# Editing a minibinder against Nocardia RNA polymerase subunit beta

The binder covers a mixed surface on DNA-directed RNA polymerase subunit beta from Nocardia: a partly hydrophobic helix, the adjoining strands, and loops rich in arginine. The target sequence may represent a single domain. The binder has 63 residues, forming two helices joined by a loop.

Target: MSVCDFYRRVCDLPAEVNPPHLGRITLRAGRVCGLMMPAFIGSEVKAWMHRAGQQTGPVLTHPRSQRWTFLTAPDLPEDIRLFAEMSRLSVSILRAGEIALPGPGQRPGLFRAWVHPPRDPYRPQGRLVVEAIRRCAAQHTRQRWAVKAPPPVPPQAGR

Starting binder: MKKLLEKEIEKSKAVIQEIVPIIAKMEDQEEVSPEDDKEYKKLIREQNKLKKIIDILASIYFS

Folding the sequences together gives this model.
Amino acid sequence: MSVCDFYRRVCDLPAEVNPPHLGRITLRAGRVCGLMMPAFIGSEVKAWMHRAGQQTGPVLTHPRSQRWTFLTAPDLPEDIRLFAEMSRLSVSILRAGEIALPGPGQRPGLFRAWVHPPRDPYRPQGRLVVEAIRRCAAQHTRQRWAVKAPPPVPPQAGR
Amino acid sequence: MKKLLEKEIEKSKAVIQEIVPIIAKMEDQEEVSPEDDKEYKKLIREQNKLKKIIDILASIYFS
Repeated sequence: MSVCDFYRRVCDLPAEVNPPHLGRITLRAGRVCGLMMPAFIGSEVKAWMHRAGQQTGPVLTHPRSQRWTFLTAPDLPEDIRLFAEMSRLSVSILRAGEIALPGPGQRPGLFRAWVHPPRDPYRPQGRLVVEAIRRCAAQHTRQRWAVKAPPPVPPQAGR
Repeated sequence: MKKLLEKEIEKSKAVIQEIVPIIAKMEDQEEVSPEDDKEYKKLIREQNKLKKIIDILASIYFS
């Protein structure tokens, strides 16, 4: 079974070889969506989902841009408030177009790789991943905001 | 006022959606010329600028 056939038949991913002369495998987003975020946020999101007892599903890494993409169901609404919120966090919602997948012949560590490889048709709802993003972002923001506030100065702090 | 803000947000969103696949293709290149790296960085800066514009406008729109 080819890698592309594995993605299509076992993982239920709309994958195809494109372009054929490079042997690249791409997924056409639509019935599968992506949430692409900075790797440091992605790792926190993955850890949070794990602690919450949730399967993360397939997660790609993009080494050159240091971003992770969670593959999800297409449940997220077309909502400009959601788009603005995700954009503020450098999270891209991928609803259409092509998503490059790891394939044969690519160099390890230079191209797309799996942080968590697909093994079956399972993908989390986008809403679950967005909730995890919001939880991680809220914790991150409060910590930075608290650090930036000047500490209370006792009457004779050792200056 | 909200109609105008919504139009400007959608305009910026549309430009981001146009440049995202271009950036993605550049990120998939194994070897990057200095000219391609310069164009990549330019597109990243443009995307970040548009994201900041959307953040400001959405903040006003939903206030």

All structures and effects on binding here are computed, not measured. Each round edits the incumbent, the best design so far, and is compared with it.

## Round 1: E27L

E27L leaves the ranking essentially unchanged and is not kept. Binder Glu27, late in helix 1, only grazes target Arg64 and Ser65. In a shifted pose, leucine rests against target His62 and Ser65 and hydrogen-bonds to His62 through its backbone, while binder Met26 loses its backbone bond to Arg64. These changes may cancel.

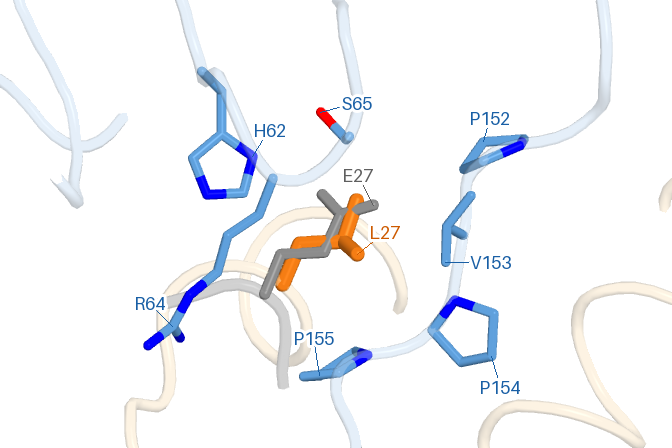
E27L near target His62, Arg64 and Ser65, with the old side chain gray, the new one orange and target residues blue. These views use one predicted model apiece and draw its polar contacts as dashes; a bond that most other predictions lack is treated as absent in the text.

## Round 2: Y40F

Y40F ranks about level, so the incumbent stays. Binder Tyr40, in helix 2, brushes target Ser65, whereas phenylalanine leans on target Arg64. The hydroxyl seems dispensable at this stage.

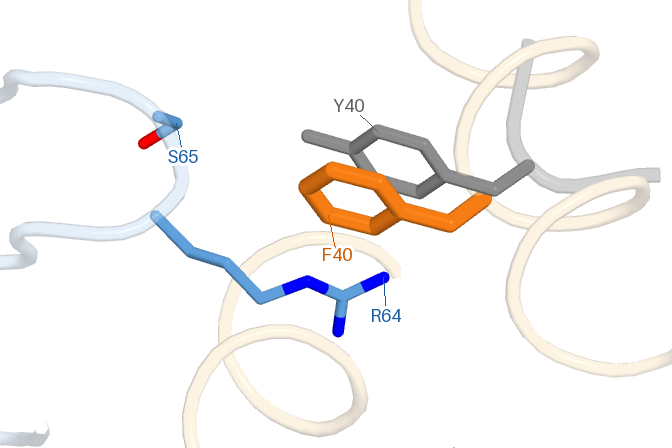
Y40F beside target Arg64 and Ser65.

## Round 3: I9V+E10Q+K13R

I9V+E10Q+K13R ranks lower. In helix 1, binder Ile9 lies against target Ile80, Glu10 skims it, and Lys13 pairs with target Glu78 while covering Phe83. The variant cannot be placed reliably, and no single edit can be blamed.

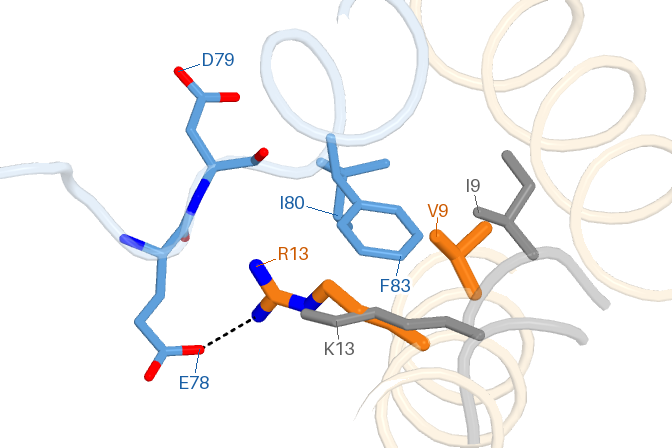
I9V and K13R near target Glu78, Ile80 and Phe83.

## Round 4: A24N

With A24N, the design ranks far higher and becomes the incumbent. Binder Ala24, in helix 1, grazes target Arg112, and asparagine adds only faint contact with target Met36 and Leu94. The pose moves, bringing binder Glu6 onto target Ile80. These contacts do not explain so large a gain.

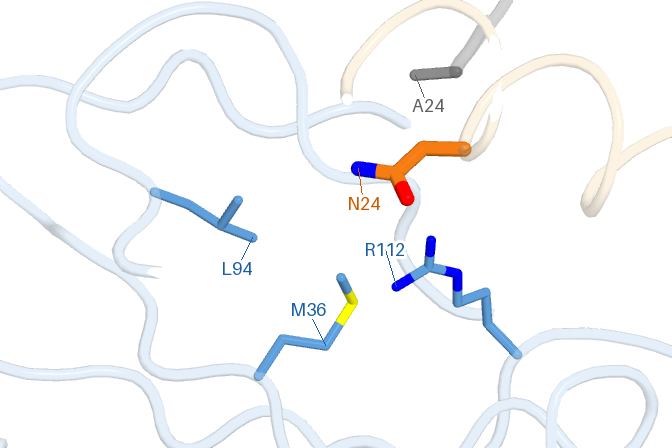
A24N among target Met36, Leu94 and Arg112.

## Round 5: E27P+I54L+F62M

E27P+I54L+F62M ranks far lower. Binder Glu27 had met target His62 and Ser65, while in helix 2, Ile54 covered target Phe83 and Ala84, and Phe62 covered Ile80 and Arg81. No dependable pose emerges. Proline could disturb helix 1, but altered hydrophobic packing could equally be responsible.

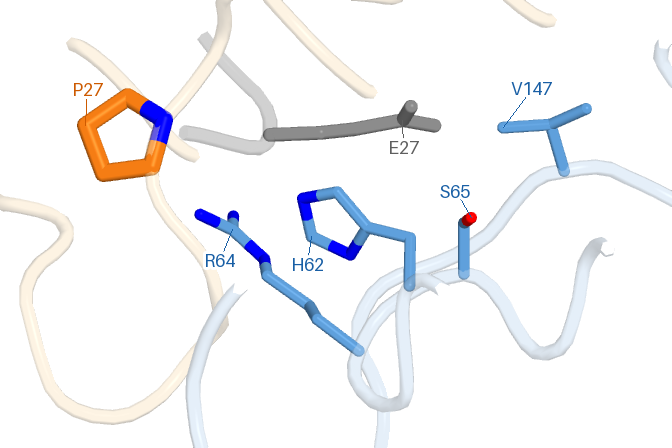
E27P near target His62, Arg64 and Ser65, with the variant laid onto the earlier pose.

## Round 6: E27K

E27K drops the design far below the incumbent. Binder Glu27 contacts target His62 and Ser65, but the lysine variant has no trustworthy placement. Since leucine was tolerated earlier, repulsion from target Arg64 and Arg67 is a likelier cause than loss of the acid.

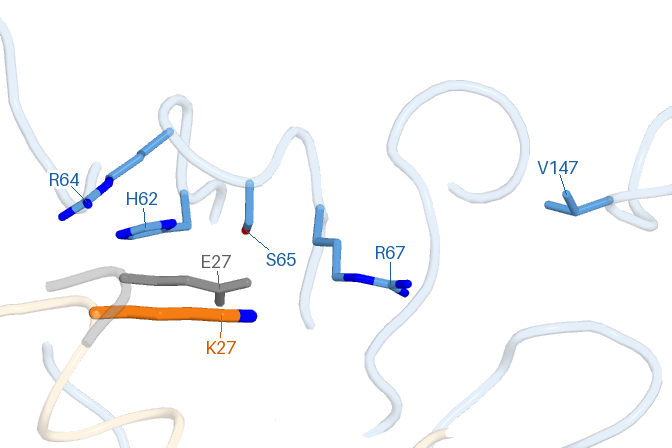
E27K with target His62, Arg64, Ser65 and Arg67.

## Round 7: Y40D

The ranking falls steeply with Y40D. Binder Tyr40 has no persistent target contact in the incumbent, and the variant's pose is uncertain, so contacts offer no explanation. Given that phenylalanine was tolerated, the ring may support the binder's own fold.

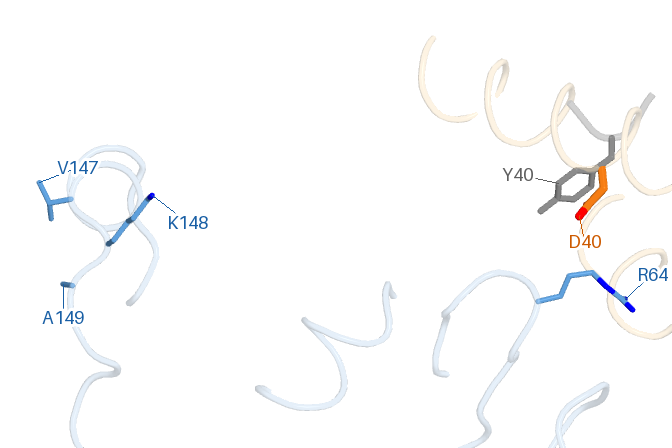
Y40D near target Arg64, Val147 and Lys148.

## Round 8: E30R+D37E+D55N

E30R+D37E+D55N ranks much lower. In the binder's loop, residue 30 stays against target Phe111, but as arginine it brings positive charge near target Arg107. In helix 2, Asn55 loses the salt bridge Asp55 made with target Arg88, and residue 37 has no lasting contact either way. Both charge changes plausibly hurt, though neither is isolated.

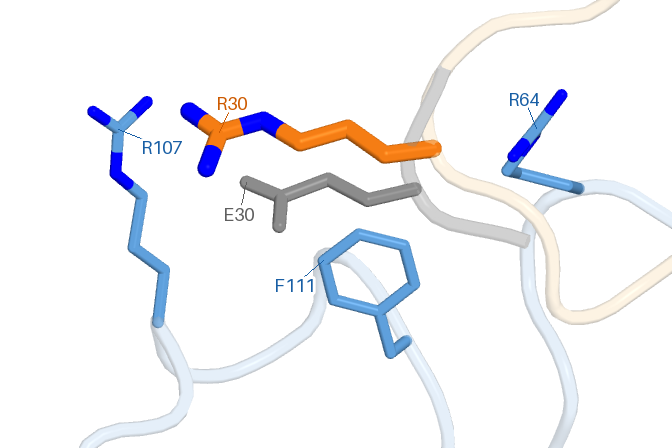
E30R beside target Arg64, Arg107 and Phe111.

## Round 9: K13Y

K13Y lands far lower in the ranking. Tyrosine preserves binder Lys13's contact with target Phe83 but cannot form its salt bridge to target Glu78, and the pose shifts. That charge pair probably helps anchor helix 1.

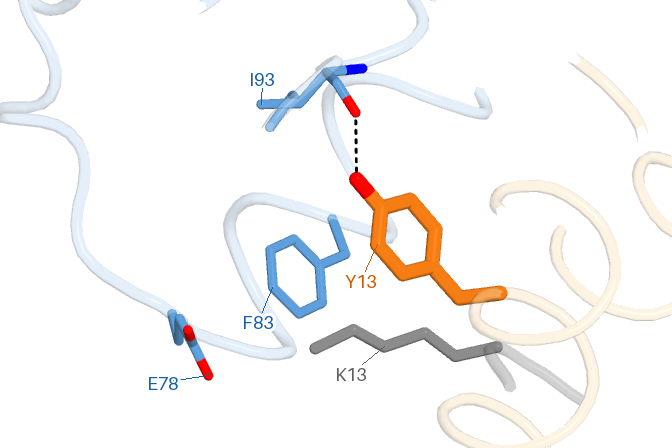
K13Y with target Glu78 and Phe83.

## Round 10: Q29M+E31Y+D55W

Q29M+E31Y+D55W ranks far below the incumbent. In the binder's loop, Met29 gains a backbone hydrogen bond to target Arg64, while Tyr31 loses glutamate's faint touch on target Ala157. Binder Trp55 lies against target Arg88 without the salt bridge. That loss is again a suspect, but shares the result with other edits.

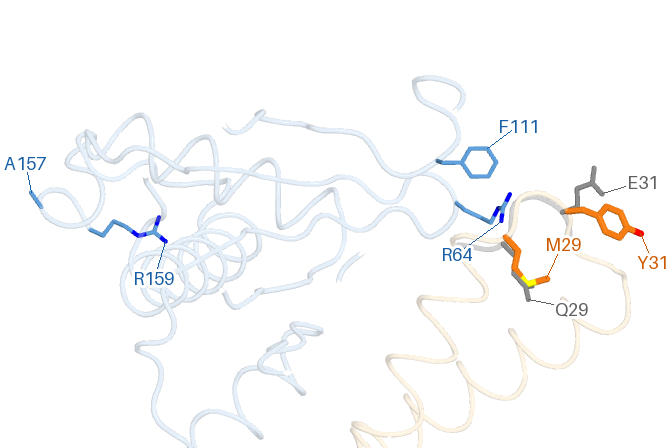
Q29M and E31Y near target Arg64, Phe111 and Ala157.

## Round 11: D28N

D28N sends the design far lower. Binder Asp28, ending helix 1, hydrogen-bonds to target His62 and forms a salt bridge with Arg112. In a shifted pose, asparagine touches target Ala100 and makes a neutral hydrogen bond to Arg112. The two side chains are similar in size, which points to the charge as what matters.

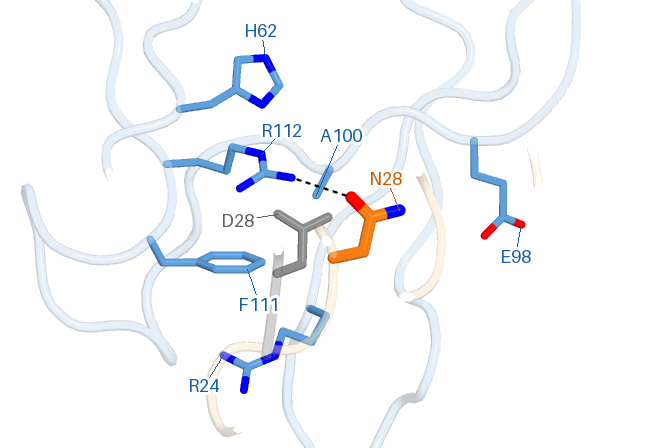
D28N among target Arg24, His62, Ala100 and Arg112.

## Round 12: K51R

K51R ranks higher and takes over as incumbent. Binder Lys51, in helix 2, only skims target Ser87, whereas arginine reaches target Ser90 and hydrogen-bonds to Ser92. Its longer reach and multiple donors appear to suit these serines. Binder Gln29 also gains a backbone bond to target Arg64.

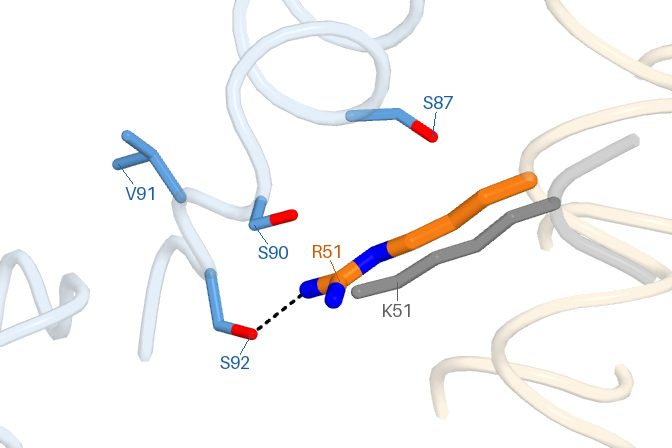
K51R beside target Ser87, Ser90 and Ser92.

## Round 13: S12F+Q17M+E27D

S12F+Q17M+E27D ranks higher, and all three edits are carried forward. Binder Ser12 and Gln17, in helix 1, had no stable target contacts; now Phe12 meets target Phe83 and Met17 meets Ala96. Binder Asp27 gives up glutamate's salt bridge to target Arg67, instead touching His62 and Arg112 and hydrogen-bonding to the Arg64 backbone. As the pose shifts, binder Arg51 leaves target Ser90 and Ser92. Added hydrophobic coverage may help, but this round cannot divide the credit.

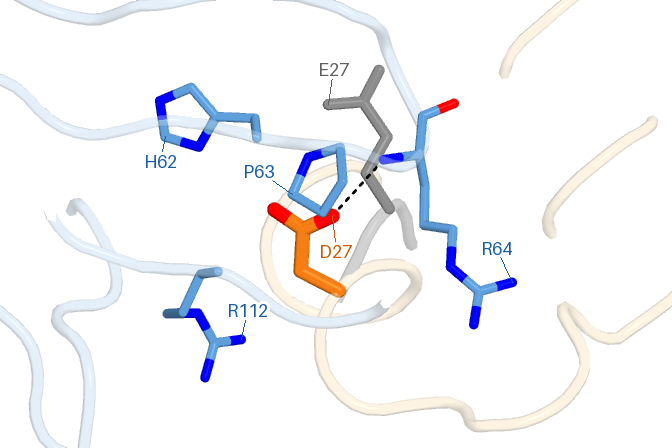
E27D near target His62, Arg64 and Arg112, with the old binder laid onto the new pose.

## Round 14: F12L

Under F12L, the design ranks lower. Leucine loses binder Phe12's contact with target Phe83, and in the altered pose binder Lys2, Ile9 and Ile16 also lose contacts. The aromatic ring seems to help seat helix 1, suggesting it contributed to the previous round's gain.

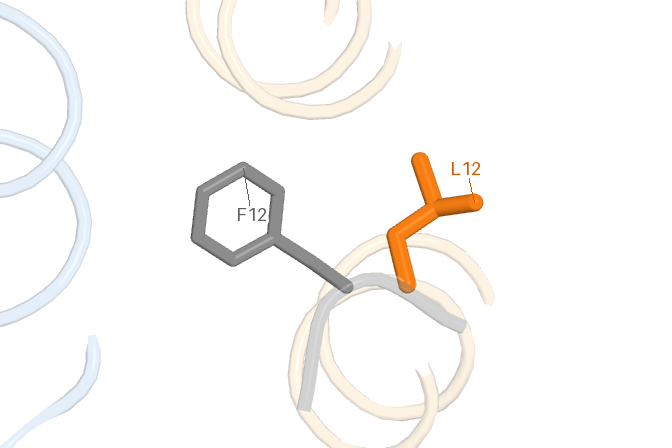
F12L with the old binder laid onto the new pose, and no target residue close enough to draw.

## Round 15: Q47H

Q47H places lower than the incumbent. Binder Gln47, in helix 2, lightly touches target Arg67 and Ser92, and histidine grazes only Ser92. That small difference explains little. The cost may come from the accompanying pose shift, which takes binder Ile9 and Phe12 off target Phe83.

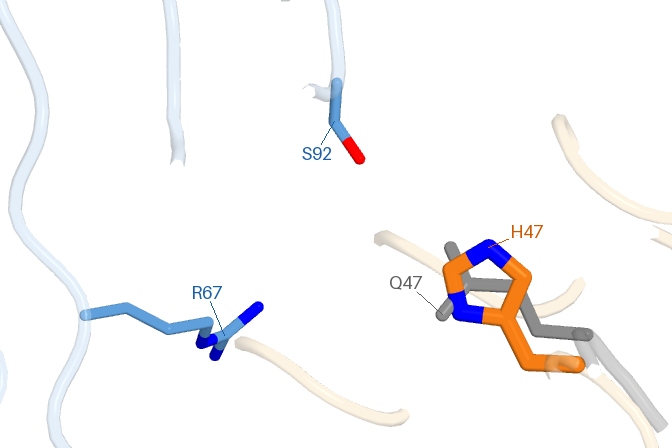
Q47H near target Arg67 and Ser92.

## Round 16: R51F

R51F ranks far lower. Binder Arg51 now hydrogen-bonds to the backbone of target Ser87. Phenylalanine lies against target Ser87 and Ser90 but cannot donate that bond, and the shifted binder loses packing along helix 1. This polar patch seems to prefer a donor over a nonpolar ring.

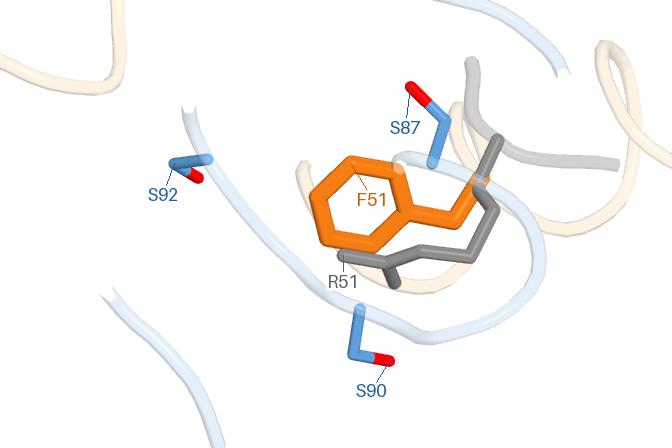
R51F with target Ser87, Ser90 and Ser92.

## Round 17: M26N+D28H+R51S

M26N+D28H+R51S finishes far lower. Binder Asn26 loses most of methionine's contact with target Arg64. Binder His28 touches target Arg24 and hydrogen-bonds to Gln106, but forfeits aspartate's salt bridges to Arg24 and Arg112. Binder Ser51 still hydrogen-bonds to target Ser87. The lost charge echoes D28N, although the other edits may contribute.

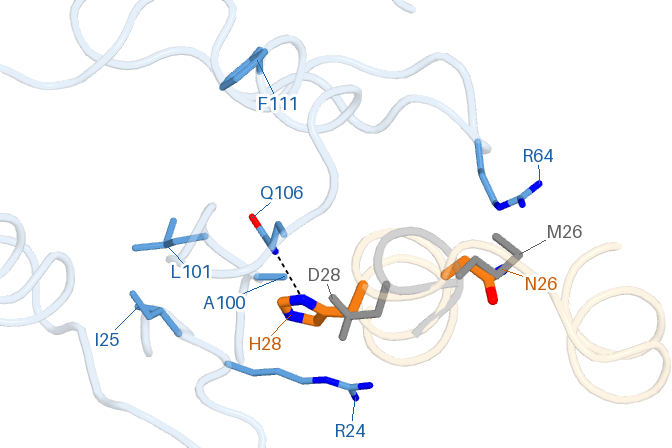
M26N and D28H near target Arg24, Arg64 and Gln106.

## The final design

The best design is the incumbent from round 13, carrying S12F+Q17M+A24N+E27D+K51R. It ranks far higher than the start, and its interface is predicted with confidence. Here binder Asn24 hydrogen-bonds to the backbone of target Glu98 and Ala100, a possible clue to its value.

Final binder: MKKLLEKEIEKFKAVIMEIVPIINKMDDQEEVSPEDDKEYKKLIREQNKLRKIIDILASIYFS

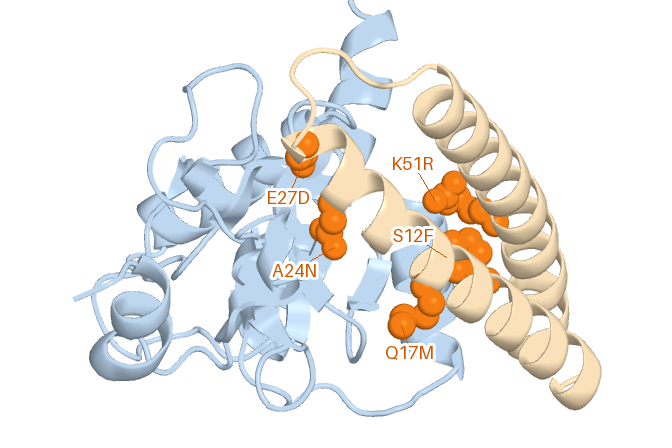
The final complex, with the target pale blue, the binder pale orange and side chains that differ from the start as orange spheres.

## What this target wants

The predictions favor hydrophobic cover for the target helix around Ile80, Phe83 and Ala84. Binder Ile9, Phe12, Ile54 and Phe62 supply it, though only position 12 was edited alone, where phenylalanine outranks leucine. Beside this patch, binder Lys13 pairs with target Glu78.

Toward the arginine-rich surface, the models favor acids, most clearly binder Asp28 against target Arg24 and Arg112. Binder Glu30 and Asp55 pair with target Arg107 and Arg88, but their support comes only from combined edits. Hydrogen-bonding side chains are preferred at binder positions 24 and 51: asparagine by the target's strands and arginine by its serines.

The predictions argue against lysine at binder position 27, neutralizing Asp28, replacing Lys13 or Arg51 with an aromatic residue, histidine at 47, and aspartate in place of the ring at 40.